The target is cytosine deaminase from Oxynema, possibly one domain of it: MVFGSLYPFLAAIEPLPEAEILVVEGWLPDYALEAALAQFDRGNYRQLVTTGLPLARGSYLVEYRDFATLAAATLAAVGADRDRLVAVPGPAVMKDRTYASAVALREWSIATGTEVRAIDLISLGPHTRRSWLLFQLALSEIDVSVGAIAVEPMDYDPQRWWQSSAGVRSVISETIAYLYARFFQGTI

The starting binder is a nanobody, numbered sequentially along its chain: EVQLQASGGGFVQPGGSLRLSCAASGYTFSLFSMGWFRQAPGKEREFVSAIDRYSGSYTYYADSVKGRFTISRDNSKNTVYLQMNSLRAEDTATYYCAPWYGVPGSTSPEQYGYWGQGTQVTVSS

Backbone model:
């Protein structure tokens, strides 16, 4: 019973009708980036924004050395309008990586003078609740409302996540990470 | 408050060289890719060059300036540079710098941060 309600809680789907910008975390797999483009095309967003930090490995061998620019290039390659893509890379940090991405998005809004009042955040499955919380925290300093849209993962059955190691790892680890973020991170 | 001050423009003969500088303040310069773009009277803004923020930076150039212009940056001085060689009359424009959030070949205003007054480059015989 508790396990049956945990996934829907973590994998939030609560878009905002007034959202002007669709934000997608750049570390997401290609199928989730394609889902973000589909959401962008269906919605009334003016910009599709990617976030992400520098690659932890192989970065010296590639042109796109962070997940934000890599995801934006991926979206362009699969048909996104380049003039409506924005890549917002974050700093090279090893801790609090999601929060660092959210702060980078805040800095982008300030630096461009882009007057944003609401965004929708696309993340992957159970990670969505924690990302949503951290983006709300970072963006609250500039009075931006944040909606959330979880993309379904393809590496396990979300309705039976307890029947695979991938599902158990995903749901349990994100529950713990969310509780830590909710009660101990950024609350002091 | 974001401030971007481009300088180093002037009058030069075809085939000449100029070096532009852009001093930035009011944001964390080292966290951003930086770009140069230009606008001639009566024309749309045109992407010129961009440089990423990483050591051993990737650089990007419009086809019209590739091989003639070189972008560089110095994070310790919060400054980006554009070395312009083999200048042509069609390079005449006001040159601007800005934080760059785009993909190569994109020119949307929301892909650039605020920019200042720019610096005039005039190439004529």
């Amino acid at each position: 019973m508790v396990f049956g309600s945990l996934y829907p809680f973590l994998a939030a789907i609560e878009p905002l009708p007034e959202a002007e910008i669709l934000v997608v975390e750049g570390w997401l797999p290609d199928y989730a980036l394609e889902a973000a483009l589909a959401q962008f095309d269906r919605g009334n967003y003016r910009q599709l924004v990617t976030t992400g930090l520098p690659l932890a490995r192989g970065s010296y061998l590639v042109e796109y050395r962070d997940f934000a620019t890599l995801a934006a290039a991926t979206l362009a390659a699969v048909g996104a309008d380049r003039d409506r893509l924005v890549a917002v890379p974050g700093p090279a940090v090893m801790k609090d990586r999601t929060y660092a991405s959210a702060v980078a998005l805040r800095e982008w809004s300030i630096a461009t003078g882009t007057e944003v009042r609401a965004i929708d955040l696309i993340s992957l499955g159970p990670h969505t609740r924690r990302s949503w919380l951290l983006f709300q925290l970072a963006l609250s300093e500039i009075d931006v409302s944040v909606g959330a849209i979880a993309v379904e993962p393809m590496d396990y059955d979300p309705q039976r996540w307890w029947q695979s190691s991938a599902g158990v790892r995903s749901v349990i680890s994100e529950t713990i990470a969310y509780l830590y973020a909710r009660f101990f991170q950024g609350t002091i | 408050e974001v401030q971007l001050q481009a300088s180093g423009g002037g009058f030069v003969q075809p085939g000449g060289s100029l070096r532009l500088s852009c001093a930035a303040s009011g944001y964390t310069f080292s966290l951003f890719s930086m770009g140069w773009f230009r606008q001639a009277p009566g024309k749309e803004r045109e992407f010129v060059s961009a440089i990423d923020r990483y050591s051993g930076s990737y650089t990007y150039y419009a086809d019209s300036v590739k091989g003639r212009f070189t972008i560089s940056r110095d994070n310790s001085k919060n400054t980006v540079y554009l070395q312009m060689n083999s200048l042509r009359a069609e390079d005449t424009a006001t040159y601007y710098c800005a934080p760059w959030y785009g993909v190569p070949g994109s020119t949307s205003p929301e892909q650039y941060g605020y920019w200042g007054q720019g610096t005039q480059v005039t190439v004529s015989s």

Nothing here is measured; all structures and outcomes are predictions.

In the first round, the binder with Arg53 to Gly and Glu110 to Ala is a far weaker predicted hit than the starting design, which remains the incumbent. Arg53, in CDR2, rests on target Pro89 and hydrogen-bonds to the Gly90 backbone, while Glu110, in CDR3, pairs with target Arg46 and Gln47. Neither small replacement can supply these contacts, and no reliable pose emerges.

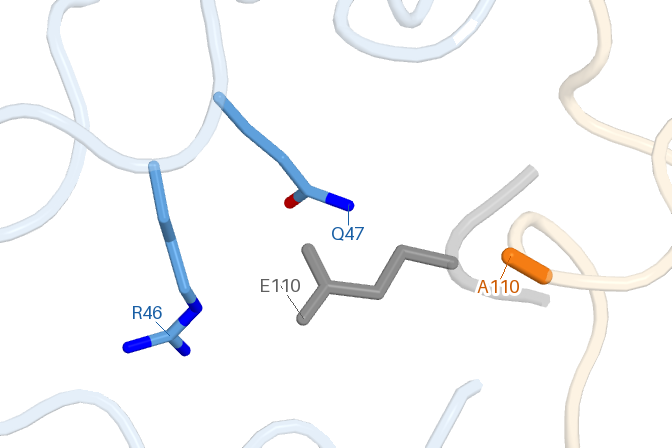
Glu110 to Ala beside target Arg46 and Gln47, with the old side chain gray, the new one orange and target residues blue. Here and below, any dashes link polar atoms that lie close in one sampled model; only those that persist from model to model count as bonds in the text.

The binder bearing Arg53 to Gly and Gln111 to Asn is predicted to engage the target far less tightly than the incumbent does. Gln111, in CDR3, hydrogen-bonds to the backbone of target Arg82 and Leu85. Asn keeps the amide on a shorter stem, but the variant cannot be placed with confidence, and either mutation could be responsible.

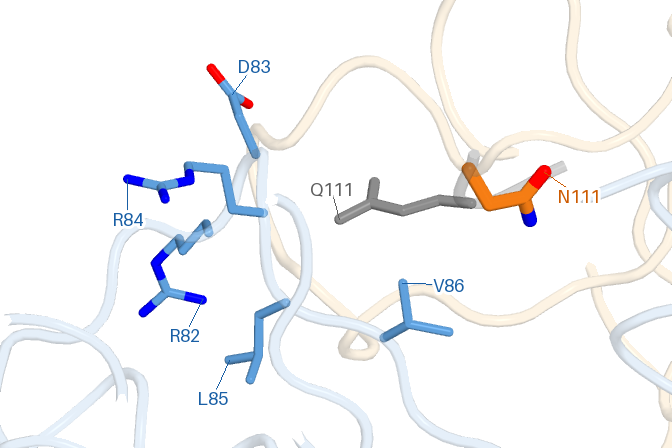
Gln111 to Asn beside target Arg82 through Val86.

Were the binder to take on Arg53 to Leu and Gly56 to Ala, the expected result would be a large loss of binding. Leu has no polar group to offer target Gly90, and Ala may restrict CDR2 where the Gly56 backbone bonds to target Arg65. No convincing complex forms.

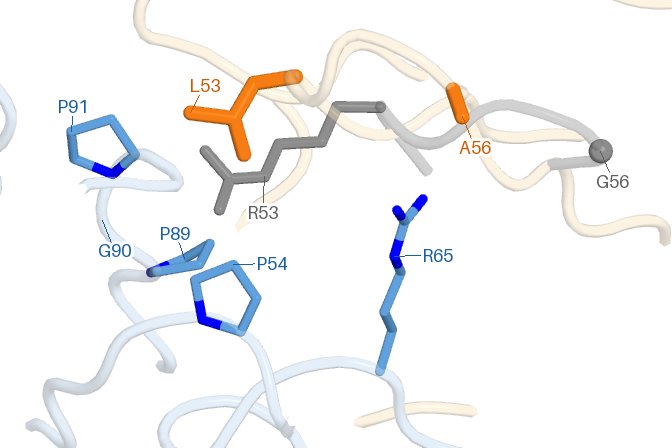
Arg53 to Leu and Gly56 to Ala near target Arg65, Pro89 and Gly90.

Modelling suggests that, upon Phe32 to Tyr and Tyr54 to Arg, the binder loses much of its affinity. Phe32, in CDR1, has no steady partner in the incumbent, whereas Tyr54 lies against target Pro54 and Arg65 and hydrogen-bonds to Asp66. A new positive charge beside Arg65 may be unfavorable, though the pose is too uncertain to show it.

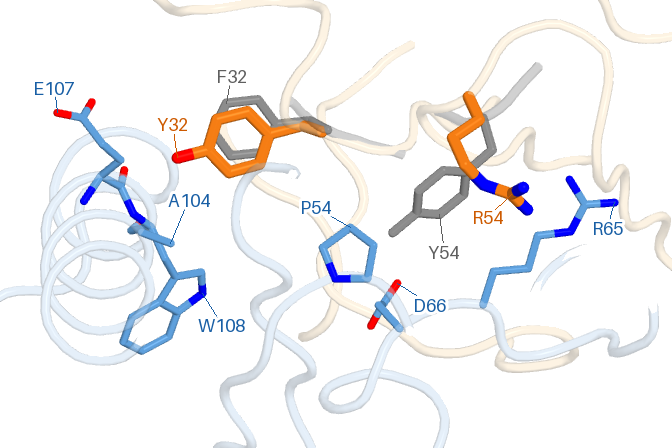
Tyr54 to Arg and Phe32 to Tyr, laid onto the earlier pose, near target Arg65, Asp66 and Trp108.

What Ser55 to Arg and Gly56 to Ala do to predicted binding is weaken it greatly. Both original residues bond to target Arg65 through their backbones, and the variant finds no dependable pose. This stretch of CDR2 may need small residues to approach so closely.

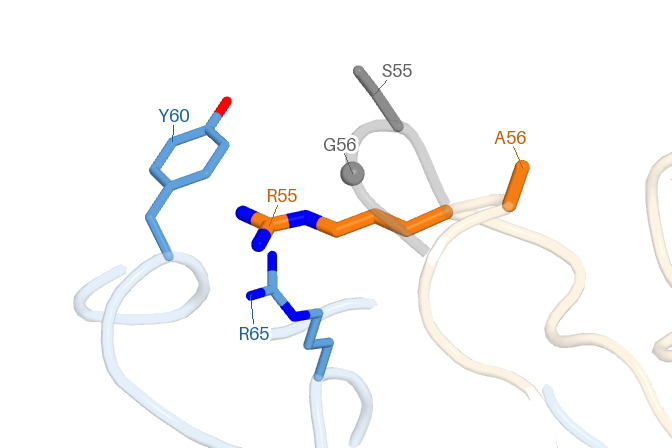
Ser55 to Arg and Gly56 to Ala near target Tyr60 and Arg65.

In the sixth round, the binder with Thr107 to Lys and Gln111 to Asn is a far stronger predicted hit, and becomes the incumbent. Lys107 keeps the backbone bond to target Asp83 and also leans against that residue. Asn111 leaves target Arg82 and Leu85 to bond with Gln47 and, through its backbone, Thr114.

The pose shifts: binder Glu110 releases target Arg46 and Gln47, binder Val103 meets target Leu85, and binder Tyr112 and Gly113 engage target Thr112 by packing and backbone pairing, respectively. The gain may come from this reseating of CDR3, and neither mutation can be credited alone.

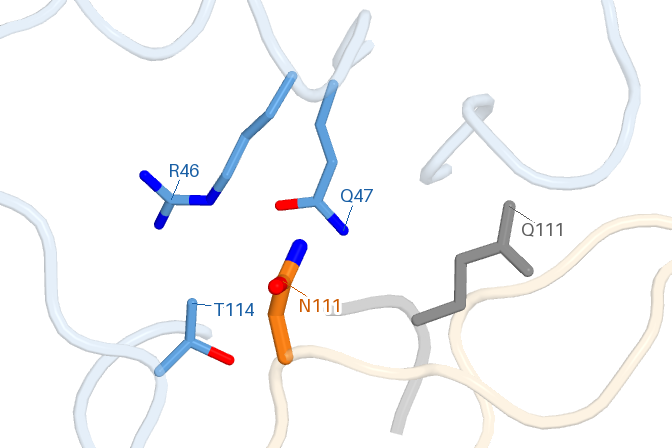
Gln111 to Asn, with the old binder laid onto the new pose, near target Arg46, Gln47 and Thr114.

The binder bearing Tyr101 to Asn and Lys107 to Asn is predicted to engage the target more tightly than the incumbent does, and both mutations are carried forward. Position 101 gives up ring contacts with target Val88, Trp108 and Thr112 but stays paired with the Ala87 backbone. Asn101 also touches Val86 and bonds to the Leu85 backbone, as suits an amide beside a strand edge. Asn107 adds a hydrogen bond to target Asp83.

Elsewhere, binder Val2, Tyr27 and Thr28 reach the target helix at Ile110, Ala111 and Glu107, while binder Asn111 loses its bond to Thr114.

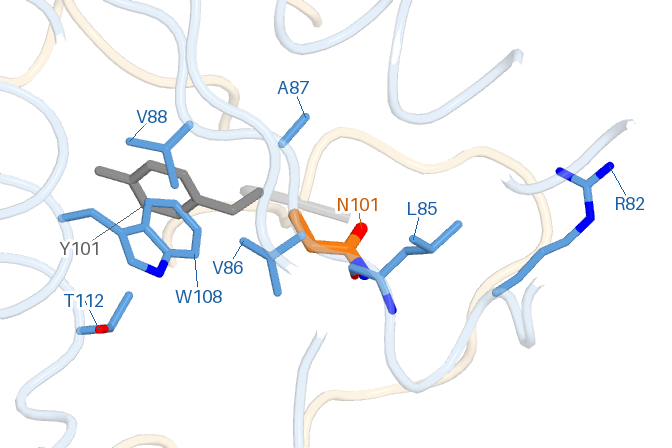
Tyr101 to Asn among target Leu85 through Val88, Trp108 and Thr112.

Were this new incumbent to take on Phe32 to Val and Tyr114 to Ile, predicted binding would fall sharply. Phe32 now lies against target Glu107, Trp108 and Ala111, and Val touches the same residues. Tyr114 only grazes target Thr112, while Ile meets target Gly113. These contacts do not readily explain the loss, although binder Leu31 also slips from target Gly90 and Ala104, hinting that the ring helps seat CDR1.

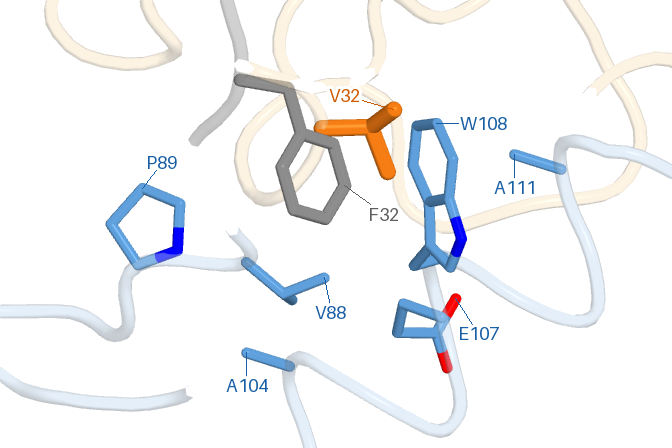
Phe32 to Val near target Glu107, Trp108 and Ala111.

Modelling suggests that, upon Arg53 to His and Asn101 to Tyr, affinity drops steeply. In the incumbent, Arg53 has added a salt bridge with target Asp66, which the shorter, mostly neutral His is unlikely to keep. The variant has no trustworthy pose. Tyr101 removes the amide beside target Leu85, but earlier designs accommodate it, so suspicion falls mainly on His53.

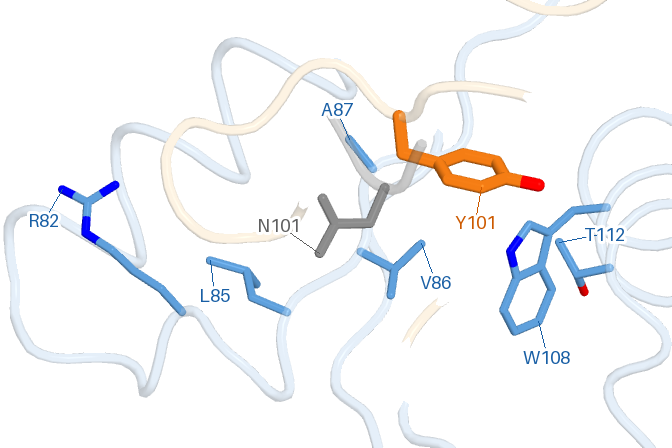
Asn101 to Tyr near target Leu85, Val86, Ala87 and Trp108.

What Leu31 to Asn and Tyr114 to Asn do to computed binding is weaken it severely. Leu31, in CDR1, nestles among target Gly90, Pro91, Ala104 and Glu107, whereas Asn31 offers only a hydrogen bond to Glu107. Asn114 has no lasting contact, and binder Val2 and Thr28 lose their hold on the helix. The polar bond probably fails to repay the lost nonpolar packing.

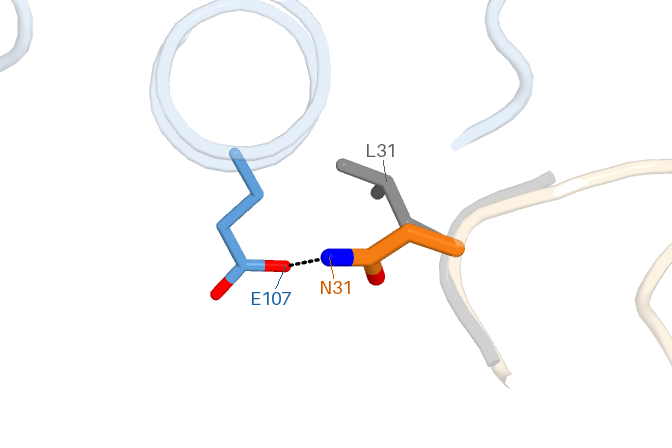
Leu31 to Asn, with the old binder laid onto the new pose, beside target Glu107.

In the eleventh round, the binder with Tyr54 to Met and Gly113 to Glu is a far weaker predicted hit than the incumbent. Met lacks a hydroxyl for target Asp66. Binder Gly113 pairs with the backbone of target Thr112 and Gly113, a close approach that Glu could obstruct. With no credible pose, both explanations stay open.

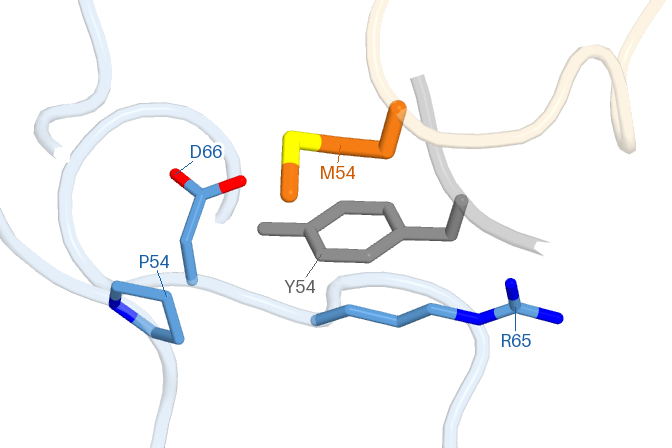
Tyr54 to Met near target Pro54, Arg65 and Asp66.

The binder bearing Tyr54 to Phe and Gly105 to Glu is expected to hold the target far less tightly than the incumbent does. Without its hydroxyl, the ring trades target Arg65 and Asp66 for Pro54 and Pro89, and binder Arg53 loses its salt bridge. Glu105, like Gly, only brushes target Arg82, but brings negative charge near Asp83, to which binder Asn107 loses a hydrogen bond. Either disturbance could matter.

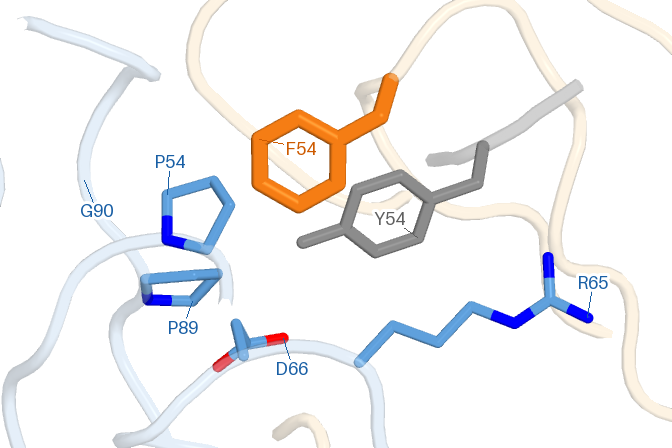
Tyr54 to Phe among target Pro54, Arg65, Asp66 and Pro89.

Were the binder to take on Gly56 to Leu and Tyr112 to Asn, the modelled result would be a large loss of binding. Gly56 by now has no steady contact, while Leu reaches target Tyr60 and Arg65. Asn112 exchanges the ring's packing against target Trp108 and Thr112 for a backbone bond to Thr112. The new contacts apparently cannot offset losing that packing, the binder's Arg53 salt bridge and part of its Leu31 packing.

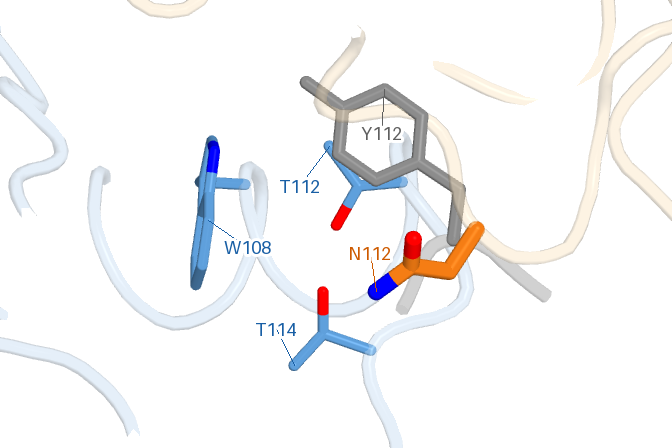
Tyr112 to Asn near target Trp108, Thr112 and Thr114.

Modelling suggests that, upon Tyr58 to Leu and Asn101 to Ser, the binder loses affinity, plainly but not drastically. Leu58 preserves the CDR2 contact with target Glu63. Ser101 retains target Val86 and Ala87 but misses the Leu85 backbone, perhaps because it is too short. Binder Tyr60 and Asn111 also lose their bonds to target Glu63 and Gln47, although binder Ser106 gains one to Arg82.

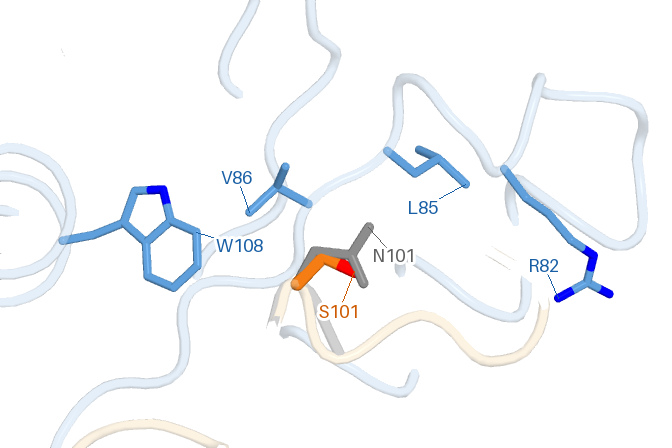
Asn101 to Ser near target Arg82, Leu85, Val86 and Trp108.

What Phe32 to Thr and Asn107 to Leu do to predicted binding is weaken it greatly. Thr offers less surface than Phe to the target helix around Trp108, and the Leu side chain cannot hydrogen-bond to target Asp83. No reliable pose is available to distinguish these effects.

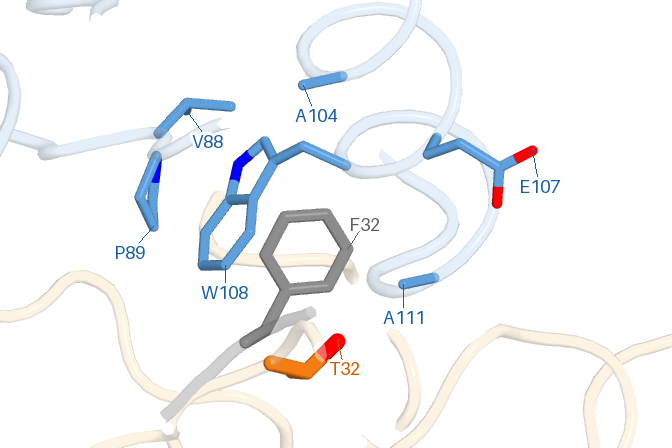
Phe32 to Thr, laid onto the earlier pose, near target Glu107, Trp108 and Ala111.

The best design is that of the seventh round, predicted to bind far better than the start. It carries Tyr101 to Asn, Thr107 to Asn and Gln111 to Asn, all in CDR3.

Its sequence is: EVQLQASGGGFVQPGGSLRLSCAASGYTFSLFSMGWFRQAPGKEREFVSAIDRYSGSYTYYADSVKGRFTISRDNSKNTVYLQMNSLRAEDTATYYCAPWNGVPGSNSPENYGYWGQGTQVTVSS

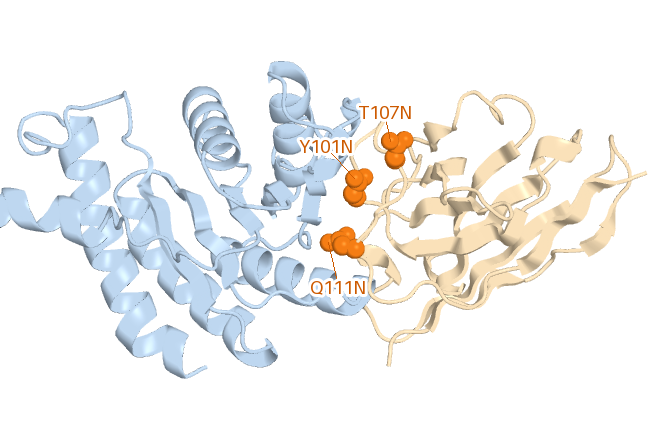
The final complex, with the target pale blue, the binder pale orange and the side chains that differ from the start as orange spheres.

Against this target, the predictions favor a CDR3 with short amides: Asn101 along the target strand from Leu85 to Ala87, Asn107 at Asp83 and Asn111 at Gln47. On the target helix from Ala104 to Thr112, they favor sizeable nonpolar or aromatic side chains at binder Leu31, Phe32 and Tyr112, with binder Gly113 pairing backbones at the helix end. In CDR2, they favor the long cation of Arg53 and the hydroxyl-bearing ring of Tyr54, both directed at target Asp66.

They disfavor shortening Arg53, replacing Tyr54, shrinking the residues that face the helix, and adding side chains at binder Gly56, Gly105 or Gly113. Since every round changes two residues, each single-position preference remains an inference.